# Shaping a minibinder for methylglyoxal synthase

The binder covers a largely helical surface of methylglyoxal synthase from Pseudoalteromonas translucida, where hydrophobic side chains lie among charged ones, bordered by loops. All structures and binding effects described here are computed, and none is measured.

Target sequence: MDQKIQSLPAKKNIALVAHDGKKAALKLWCIKHLNALSEHTLYATGTTGHLINKTTGLDVIQLLSGPMGGDQQLGAKIAEHEIHMLVFFWDPLASQPHDPDVKALLRLAAVWNIPVACNEVSADMLLSSPLMNVELERTLPDYEKYLATRQIDI

Starting binder, 86 residues: GDDDDEDADEYDLKNPAHLSGFLTIAFFFNDKFKGKAGEASEDELRDAFNEFLDYSQHPKYRKMYKALYRKYLKQIVILAEDLKNF

Computed backbone of the complex, before any changes:
């Protein structure tokens, strides 16, 4: 597979997503890292953005709720290179058919090679990394060329 | 082309949202059929797609996914088998 090199910017667009049972943990994580998160642009699905803004004062760009298509909206923004990092606190103990699609979001994040954290410890490590606030090179598959070689119209 | 599907001109894979939707359906099929989507019958593909749609409540995105399925089913199946190389 041919590859491209692309940079993630120093100021990152971070998507914040949580299943209902993990919204309190995500809120507390945002409080813990308030100063670090203020250096970045935040996106959130549904009422999570309102919750974070109300409790921390951080500006959060609100995406659609999960039932309204927020995970599909987020997926498009990952593919458009608009989202640079995903913090997705999903709840393995309360998997419901209506919960945001964990597999689809995580696969898109992997396909587009963005940093992902699915629990507090991983999110702590990512946000504390010396790489967090610098321009960071990533490799991407050349999907337009790949699809063209498979005779799939782009 | 397919003259019965003039809505297909509204959806193409150069649009990032449409590419994301196309990839999302292919990822679901890859998982559902364990990398063997090309061995699935038309009925099995339709049932899997309807299962996928159960996760989308927004009429705009449901419309997009249905259009992508109708326009790109063959390509979705091809990609769903190739995804194991990522």
């Amino acid at each position: 597979m041919d590859q491209k090199i692309q940079s993630l910017p120093a100021k990152k667009n971070i998507a914040l997503v949580a299943h209902d049972g993990k919204k309190a943990a995500l809120k507390l994580w945002c409080i813990k890292h308030l100063n670090a998160l203020s250096e970045h642009t935040l996106y959130a699905t549904g009422t999570t953005g309102h919750l974070i803004n109300k409790t921390t004062g951080l500006d959060v760009i609100q995406l659609l709720s999960g039932p309204m298509g927020g995970d599909q909206q987020l997926g498009a923004k990952i593919a458009e290179h608009e989202i640079h990092m995903l913090v997705f606190f999903w709840d393995p103990l309360a998997s419901q058919p209506h919960d945001p699609d964990v597999k689809a979001l995580l696969r898109l994040a992997a396909v587009w090679n963005i940093p992902v954290a699915c629990n507090e410890v991983s999110a702590d490590m990512l946000l504390s990394s010396p790489l967090m606030n610098v321009e960071l090179e990533r490799t991407l598959p050349d999907y337009e060329k790949y699809l063209a070689t498979r005779q799939i119209d782009i | 082309g397919d003259d019965d599907d003039e809505d297909a001109d509204e959806y193409d894979l150069k649009n990032p949202a449409h590419l994301s939707g196309f990839l999302t359906i292919a990822f679901f099929f890859n998982d559902k059929f364990k990398g063997k989507a090309g061995e699935a019958s038309e009925d099995e593909l339709r049932d899997a797609f309807n299962e996928f749609l159960d996760y989308s409540q927004h009429p705009k995105y449901r419309k997009m996914y249905k259009a992508l399925y109708r326009k790109y089913l063959k390509q979705i199946v091809i990609l769903a088998e190739d995804l194991k190389n990522f």

Each variant is made from the baseline, the best design so far, and compared with it. Residues belong to the binder unless marked as the target's.

## Helix 1 and the C-terminal end

F27 in helix 1 lies against target R107, L108 and V111, and the terminal F86 against target Y143. Does F27->D with F86->W send predicted binding up, down, or leave it flat?

Prediction: Flat, so the baseline stays. D27 forms salt bridges with target K103 and R107, and W86 meets target Y146. Charge pairing may offset the lost aromatic packing.

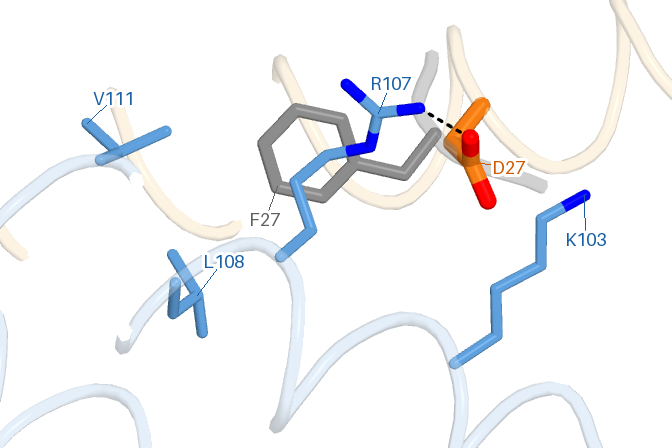
F27->D beside target K103, R107, L108 and V111, with the old side chain gray, the new one orange and target residues blue. The close-ups each come from a single predicted structure, whose polar contacts are dashed; some don't hold up in repeat predictions, and the text doesn't count them.

F27 covers target R107, loop residue Q57 shares a backbone hydrogen bond with target P67, and Q75 in helix 3 touches target I152. D54 in helix 2 has no steady contact. Would F27->E, D54->E, Q57->E and Q75->K be expected to mature affinity?

Prediction: No, affinity stays about flat, and the baseline stands. The binder shifts, E27 pairs with target R107, K75 meets target Q151, and E57 loses the backbone bond. Gains and losses may cancel.

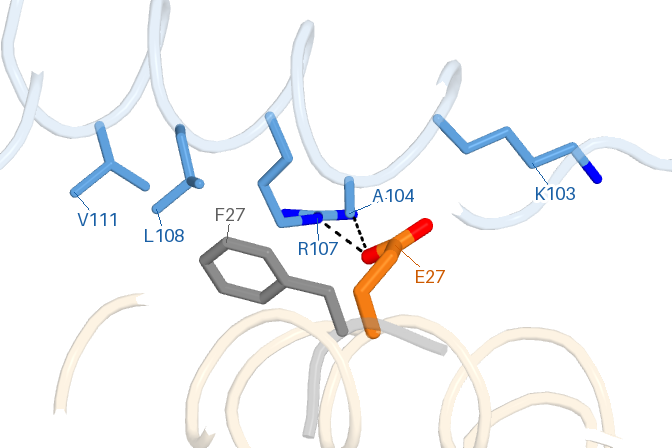
F27->E with target K103, A104, R107 and L108.

At the start of helix 1, N15 has no steady partner, P16 touches target E80, A17 grazes target A76, and S20 hydrogen-bonds to the backbone of target G75. Do N15->D, P16->G, A17->N and S20->F give better predicted affinity than the baseline has?

Prediction: Yes, better affinity, and all four are kept. F20 nestles among target Q72, G75, A104, L105 and L108, while the backbones of G16 and N17 bond to target E80 and Q72, respectively. Filling a largely nonpolar hollow plausibly outweighs placing D15 near the like-charged target E80, though no mutation is tested alone.

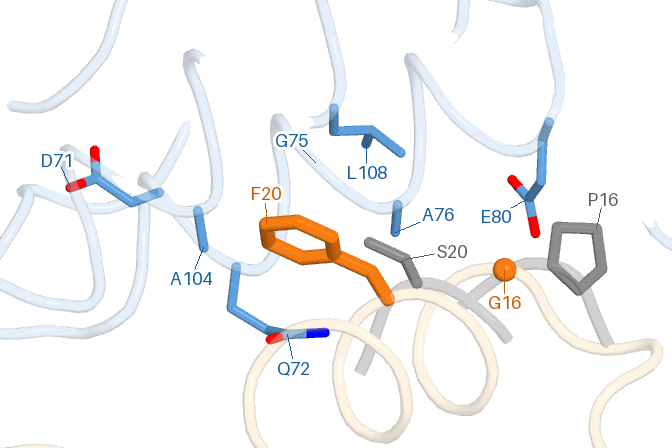
S20->F and P16->G with target Q72, G75, E80, A104 and L108.

Late in helix 3, L83 and K84 only brush target R107 and M1, respectively. Is L83->T with K84->S harmful or helpful?

Prediction: Harmful, apparently, and both are dropped. Neither new residue holds a target contact. Such marginal contacts explain little, but threonine and serine may support the helix less well.

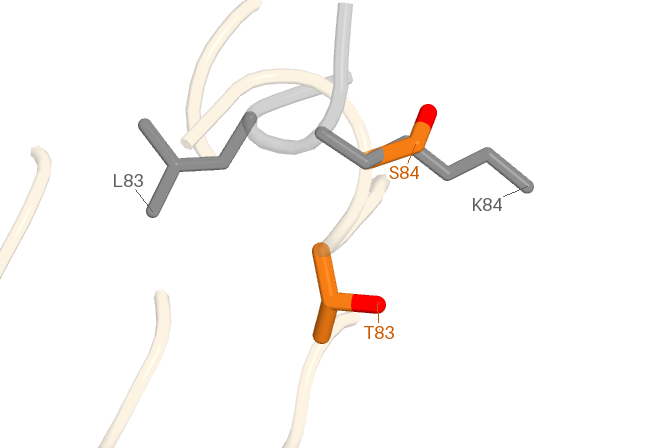
L83->T and K84->S, with the old binder laid onto the new pose and no target residue close enough to draw.

## Around target Q72 and I154

N17 and helix 3's Y61 both contact target Q72, F20 fills the neighboring hollow, and Q75 touches target I152. Is predicted binding up, down, or flat with N17->H, F20->K, Y61->Q and Q75->M?

Prediction: Far down, so the baseline stays. No reliable pose emerges from which to read contacts. Putting a lysine charge into the hollow is one plausible cause.

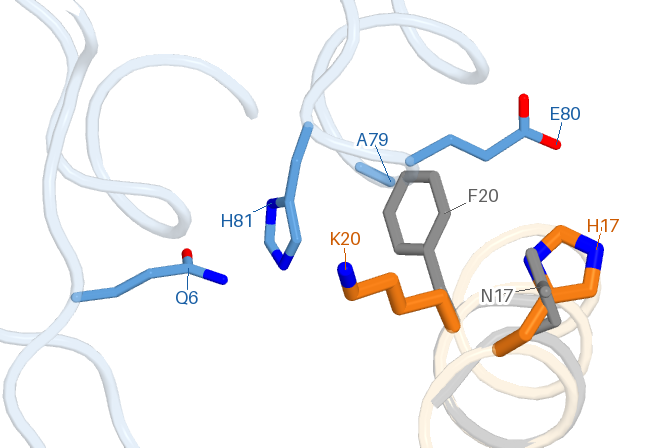
F20->K and N17->H near target Q6, A79, E80 and H81, with the old binder laid onto the new pose.

N17 bonds to target Q72 and touches target A76, while Y61 rests on target G69 and Q72. Would N17->T with Y61->L be expected to mature affinity?

Prediction: No, it erodes affinity severely and is discarded. The binder's placement becomes uncertain even with F20 present, suggesting that N17, Y61 or both help seat it.

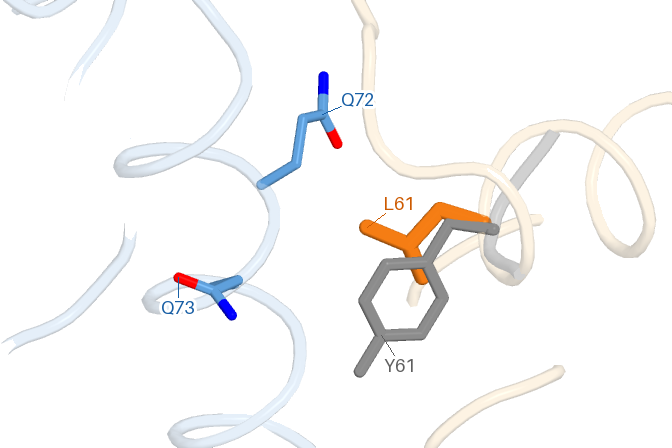
Y61->L near target Q72 and Q73, with the old binder overlaid on the new pose.

Loop residue L13 touches target I154, and Y61 covers target G69 and Q72. Do L13->W and Y61->Q give better predicted affinity than the baseline has?

Prediction: No, poorer affinity, so neither is kept. W13 reaches target L147 and I152 and hydrogen-bonds to target D153. However, Q61 retains only target Q72, and N17 loses its contacts. Every variant replacing Y61 fares worse, hinting that its ring matters, although each carries other mutations.

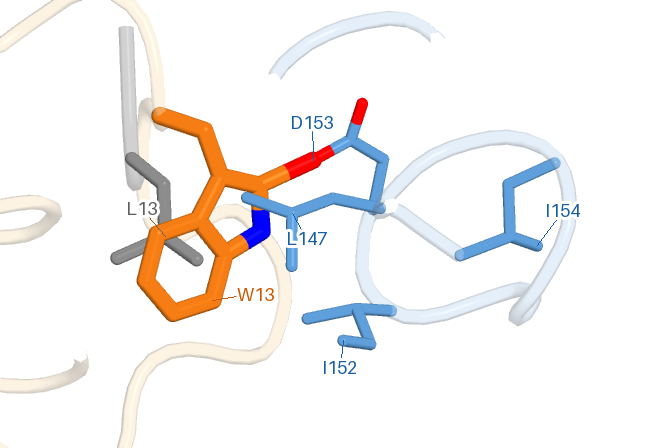
L13->W with target L147, I152, D153 and I154.

## The target's basic patch and M68 loop

F27 now lies against target A104 and R107, while I78 in helix 3 has no steady contact. Is F27->E with I78->A harmful or helpful?

Prediction: Helpful, apparently, and both join the baseline. E27 touches target K103 and A104 and forms a salt bridge with target R107, which D31 gives up. Q57 regains its backbone bond to target P67. An acid seems to suit this basic patch, but earlier variants with acids here were flat, so I78->A or the changed background may contribute.

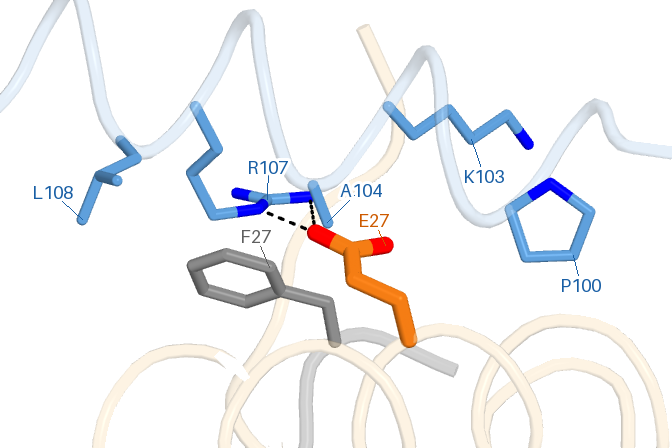
F27->E with target P100, K103, A104 and R107.

Loop residue H58 leans on target M68, while H18 in helix 1 and loop residue K34 lack steady contacts. Do H18->N, K34->G and H58->N move predicted binding up, down, or leave it flat?

Prediction: Up slightly, and all three carry forward. N58 keeps the packing and adds a hydrogen bond to the backbone of target M68. Its amide may supply the gain, though the other mutations could act indirectly.

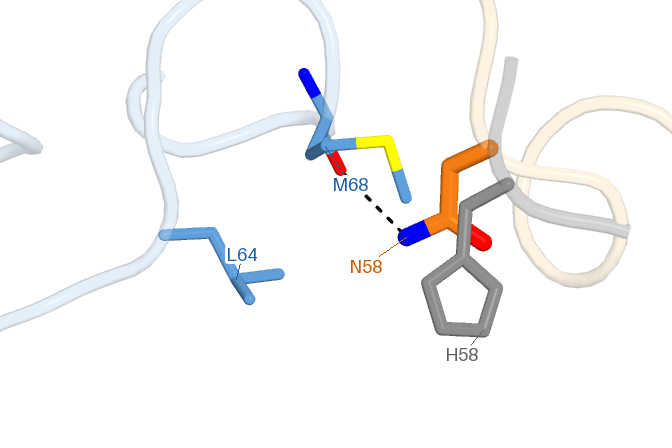
H58->N with target L64 and M68.

## The central hollow and target W112

F20 occupies the hollow, E27 pairs with target R107, and Q57 bonds to target P67. Would F20->N, E27->L and Q57->E be expected to mature affinity?

Prediction: No, they erode affinity severely, and the baseline stands. In a shifted pose, N20 reaches only target G75 and A76, L27 meets target R107 and L108 without a salt bridge, and E57 disengages. Asparagine is probably too small and polar to replace the ring, although the other losses may share the blame.

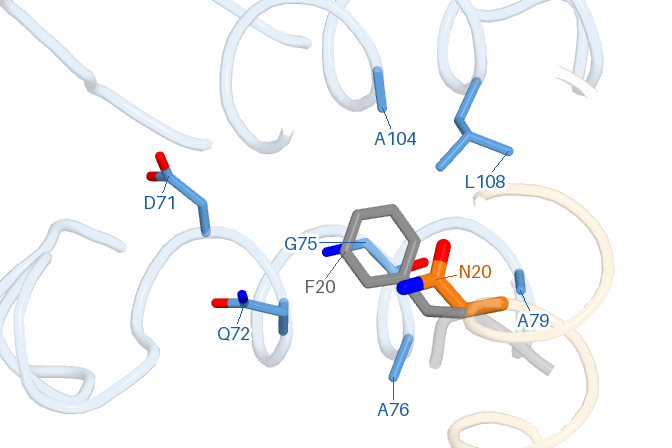
F20->N with target Q72, G75, A76, A104 and L108.

L19 in helix 1 sits against target W112 and Y143, and D82 in helix 3 forms a salt bridge with target R150. Do L19->V and D82->W improve on the baseline's predicted affinity?

Prediction: No, poorer affinity, so both are dropped. V19 touches target A79 and Y143 but misses target W112, and W82 merely rests on target R150. The shorter reach, the lost charge pair or both could be responsible.

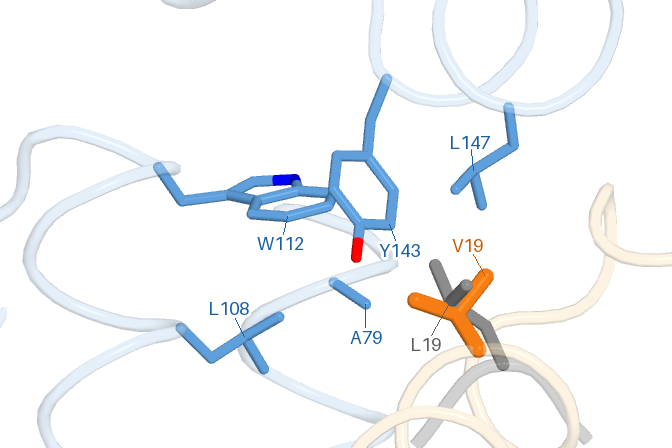
L19->V with target A79, W112 and Y143.

## The binder's loops and adjoining helices

F22 in helix 1 and Q75 both touch target I152, and N58 bonds to target M68. Are F22->Y, N58->Y and Q75->V harmful or helpful together?

Prediction: Very harmful, apparently, and none is kept. Y22 moves to target Y143 and L147, while V75 stays on target I152. Y58 hydrogen-bonds to target D101, but neighboring Q57 loses target P67. The bulky ring may disturb the fit between the loops.

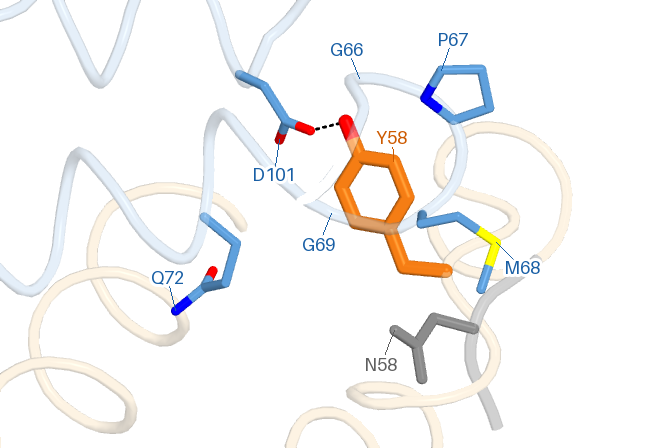
N58->Y near target P67, M68, G69 and D101, with the old binder laid onto the new pose.

Loop residue K14 touches target I154, G16 bonds to target E80, N58 bonds to target M68, and A78 has no steady partner. Is predicted binding up, down, or flat with K14->D, G16->P, N58->D and A78->D?

Prediction: Far down, leaving the baseline unchanged. The binder shifts, D58 loses contact, and the other new residues only graze the target. Proline lacks a backbone NH and aspartate lacks asparagine's side-chain donor, which may explain the lost hydrogen bonds.

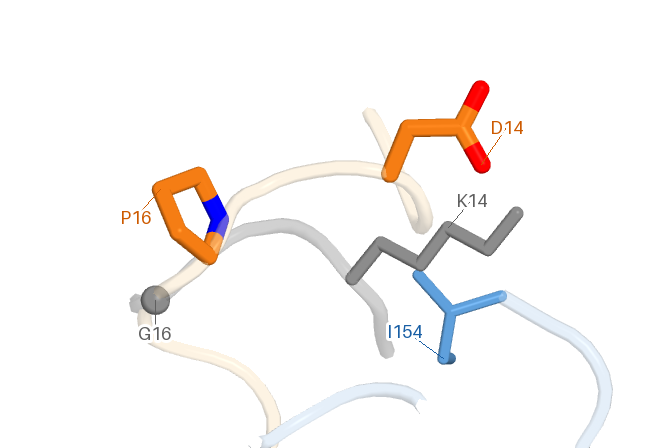
K14->D and G16->P with target I154, the old binder overlaid on the new pose.

G16 and N58 hydrogen-bond to target E80 and M68, respectively, and M64 in helix 3 touches target Q72. Would G16->Y, N58->M and M64->H be expected to mature affinity?

Prediction: No, they erode affinity severely and are discarded. Without a dependable pose, the reasons are tentative: tyrosine may crowd the space glycine occupied, and methionine cannot reproduce the amide's bond.

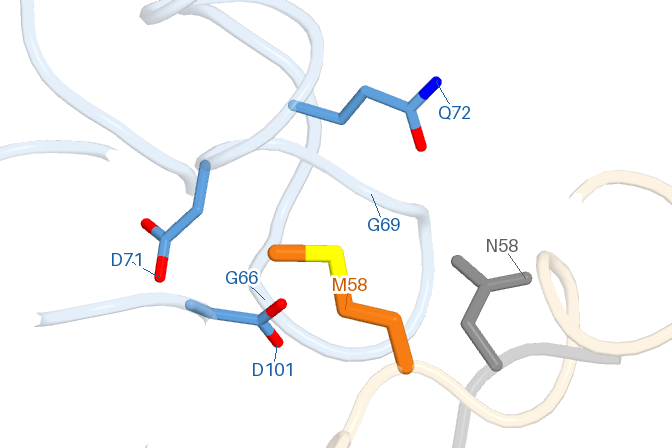
N58->M near target G69, Q72 and D101, with the old binder laid onto the new pose.

T24 in helix 1 touches target D101. In helix 3, Y65 hydrogen-bonds to target Q72 and L83 rests on target R107. Do T24->V, Y65->K and L83->Q give better predicted affinity than the baseline has?

Prediction: No, far poorer affinity, so the baseline stays. The binder cannot be placed reliably. Losing the ring and hydroxyl of Y65 is a possible cause, inseparable here from the other mutations.

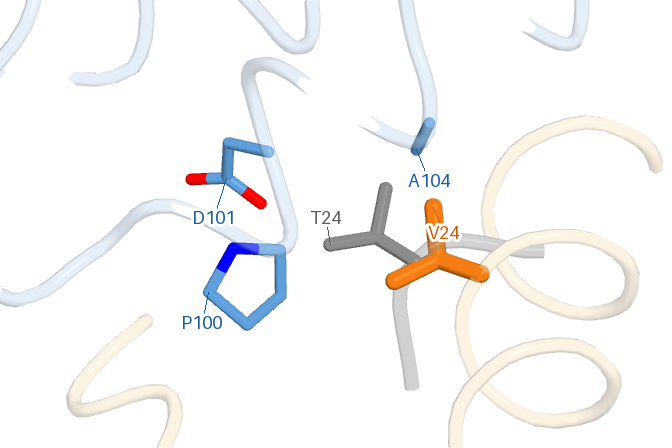
T24->V with target P100, D101 and A104.

## Near target E80, D101 and P97

Loop residue D15 sits near the like charge of target E80, and L19 contacts target W112 and Y143. Is D15->Y with L19->W harmful or helpful?

Prediction: Neither, apparently, and the baseline holds. Y15 removes the charge mismatch but only brushes target E80, while W19 keeps leucine's partners and adds target L147. The contacts do not explain why no gain follows.

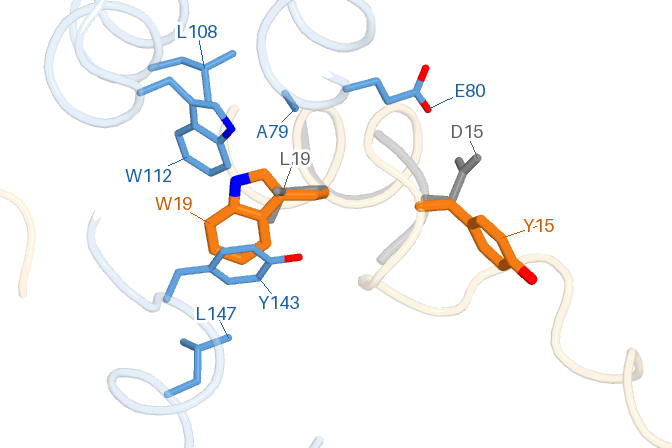
L19->W and D15->Y with target E80, W112, Y143 and L147.

K14, T24 and N58 contact target I154, D101 and M68, respectively. Do K14->D, T24->D and N58->D send predicted binding up, down, or leave it flat?

Prediction: Far down, and none is kept. No trustworthy pose results. D24 might repel target D101, and D58 would be unable to donate the hydrogen bond that N58 makes.

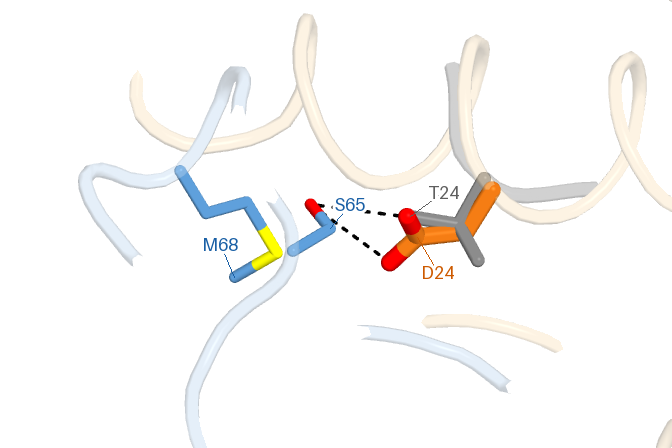
T24->D near target S65 and M68, with the old binder overlaid on the new pose.

G21 in helix 1 skims target Q72, and Y55 in helix 2 lies against target P97. Would G21->Q with Y55->L be expected to mature affinity?

Prediction: No, it erodes affinity severely and is dropped. The bound arrangement is uncertain. Glutamine may not fit where glycine did, or leucine may poorly replace an aromatic ring against proline.

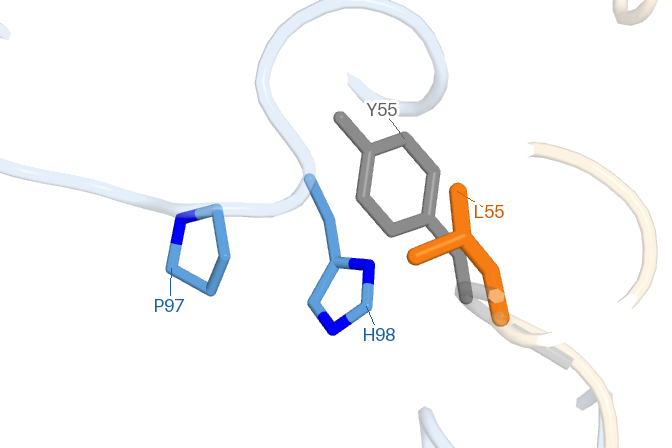
Y55->L with target P97 and H98.

## The whole interface

The best design carries N15->D, P16->G, A17->N, H18->N, S20->F, F27->E, K34->G, H58->N and I78->A. It is predicted to bind far better than the starting binder, with moderate confidence in the modelled interface.

Final sequence: GDDDDEDADEYDLKDGNNLFGFLTIAEFFNDKFGGKAGEASEDELRDAFNEFLDYSQNPKYRKMYKALYRKYLKQIVALAEDLKNF

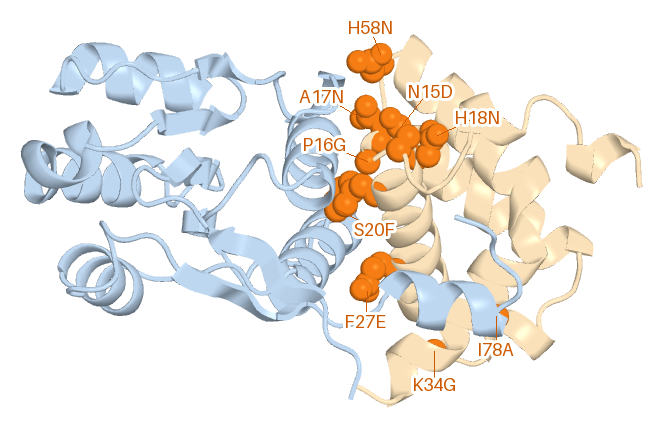
The final complex, with the target pale blue, the binder pale orange and side chains that differ from the start as orange spheres.

The predictions favor an aromatic anchor at binder position 20, between target G75 and L108, and leucine or tryptophan at 19 to reach target W112. They favor acids at 27, 31 and 82, facing target R107, K103 and R150, respectively. Around these, G16, N17 and Q57 supply backbone hydrogen bonds, N58 offers a small neutral donor, Y61 and Y65 flank target Q72, and Y55 covers target P97.

Because the mutations come in groups, each preference is an inference. On that basis, the predictions argue against polar or charged residues at 20, acids at 24 or 58, bulk at 58, replacing the glycines at 16 and 21, and removing the interface tyrosines.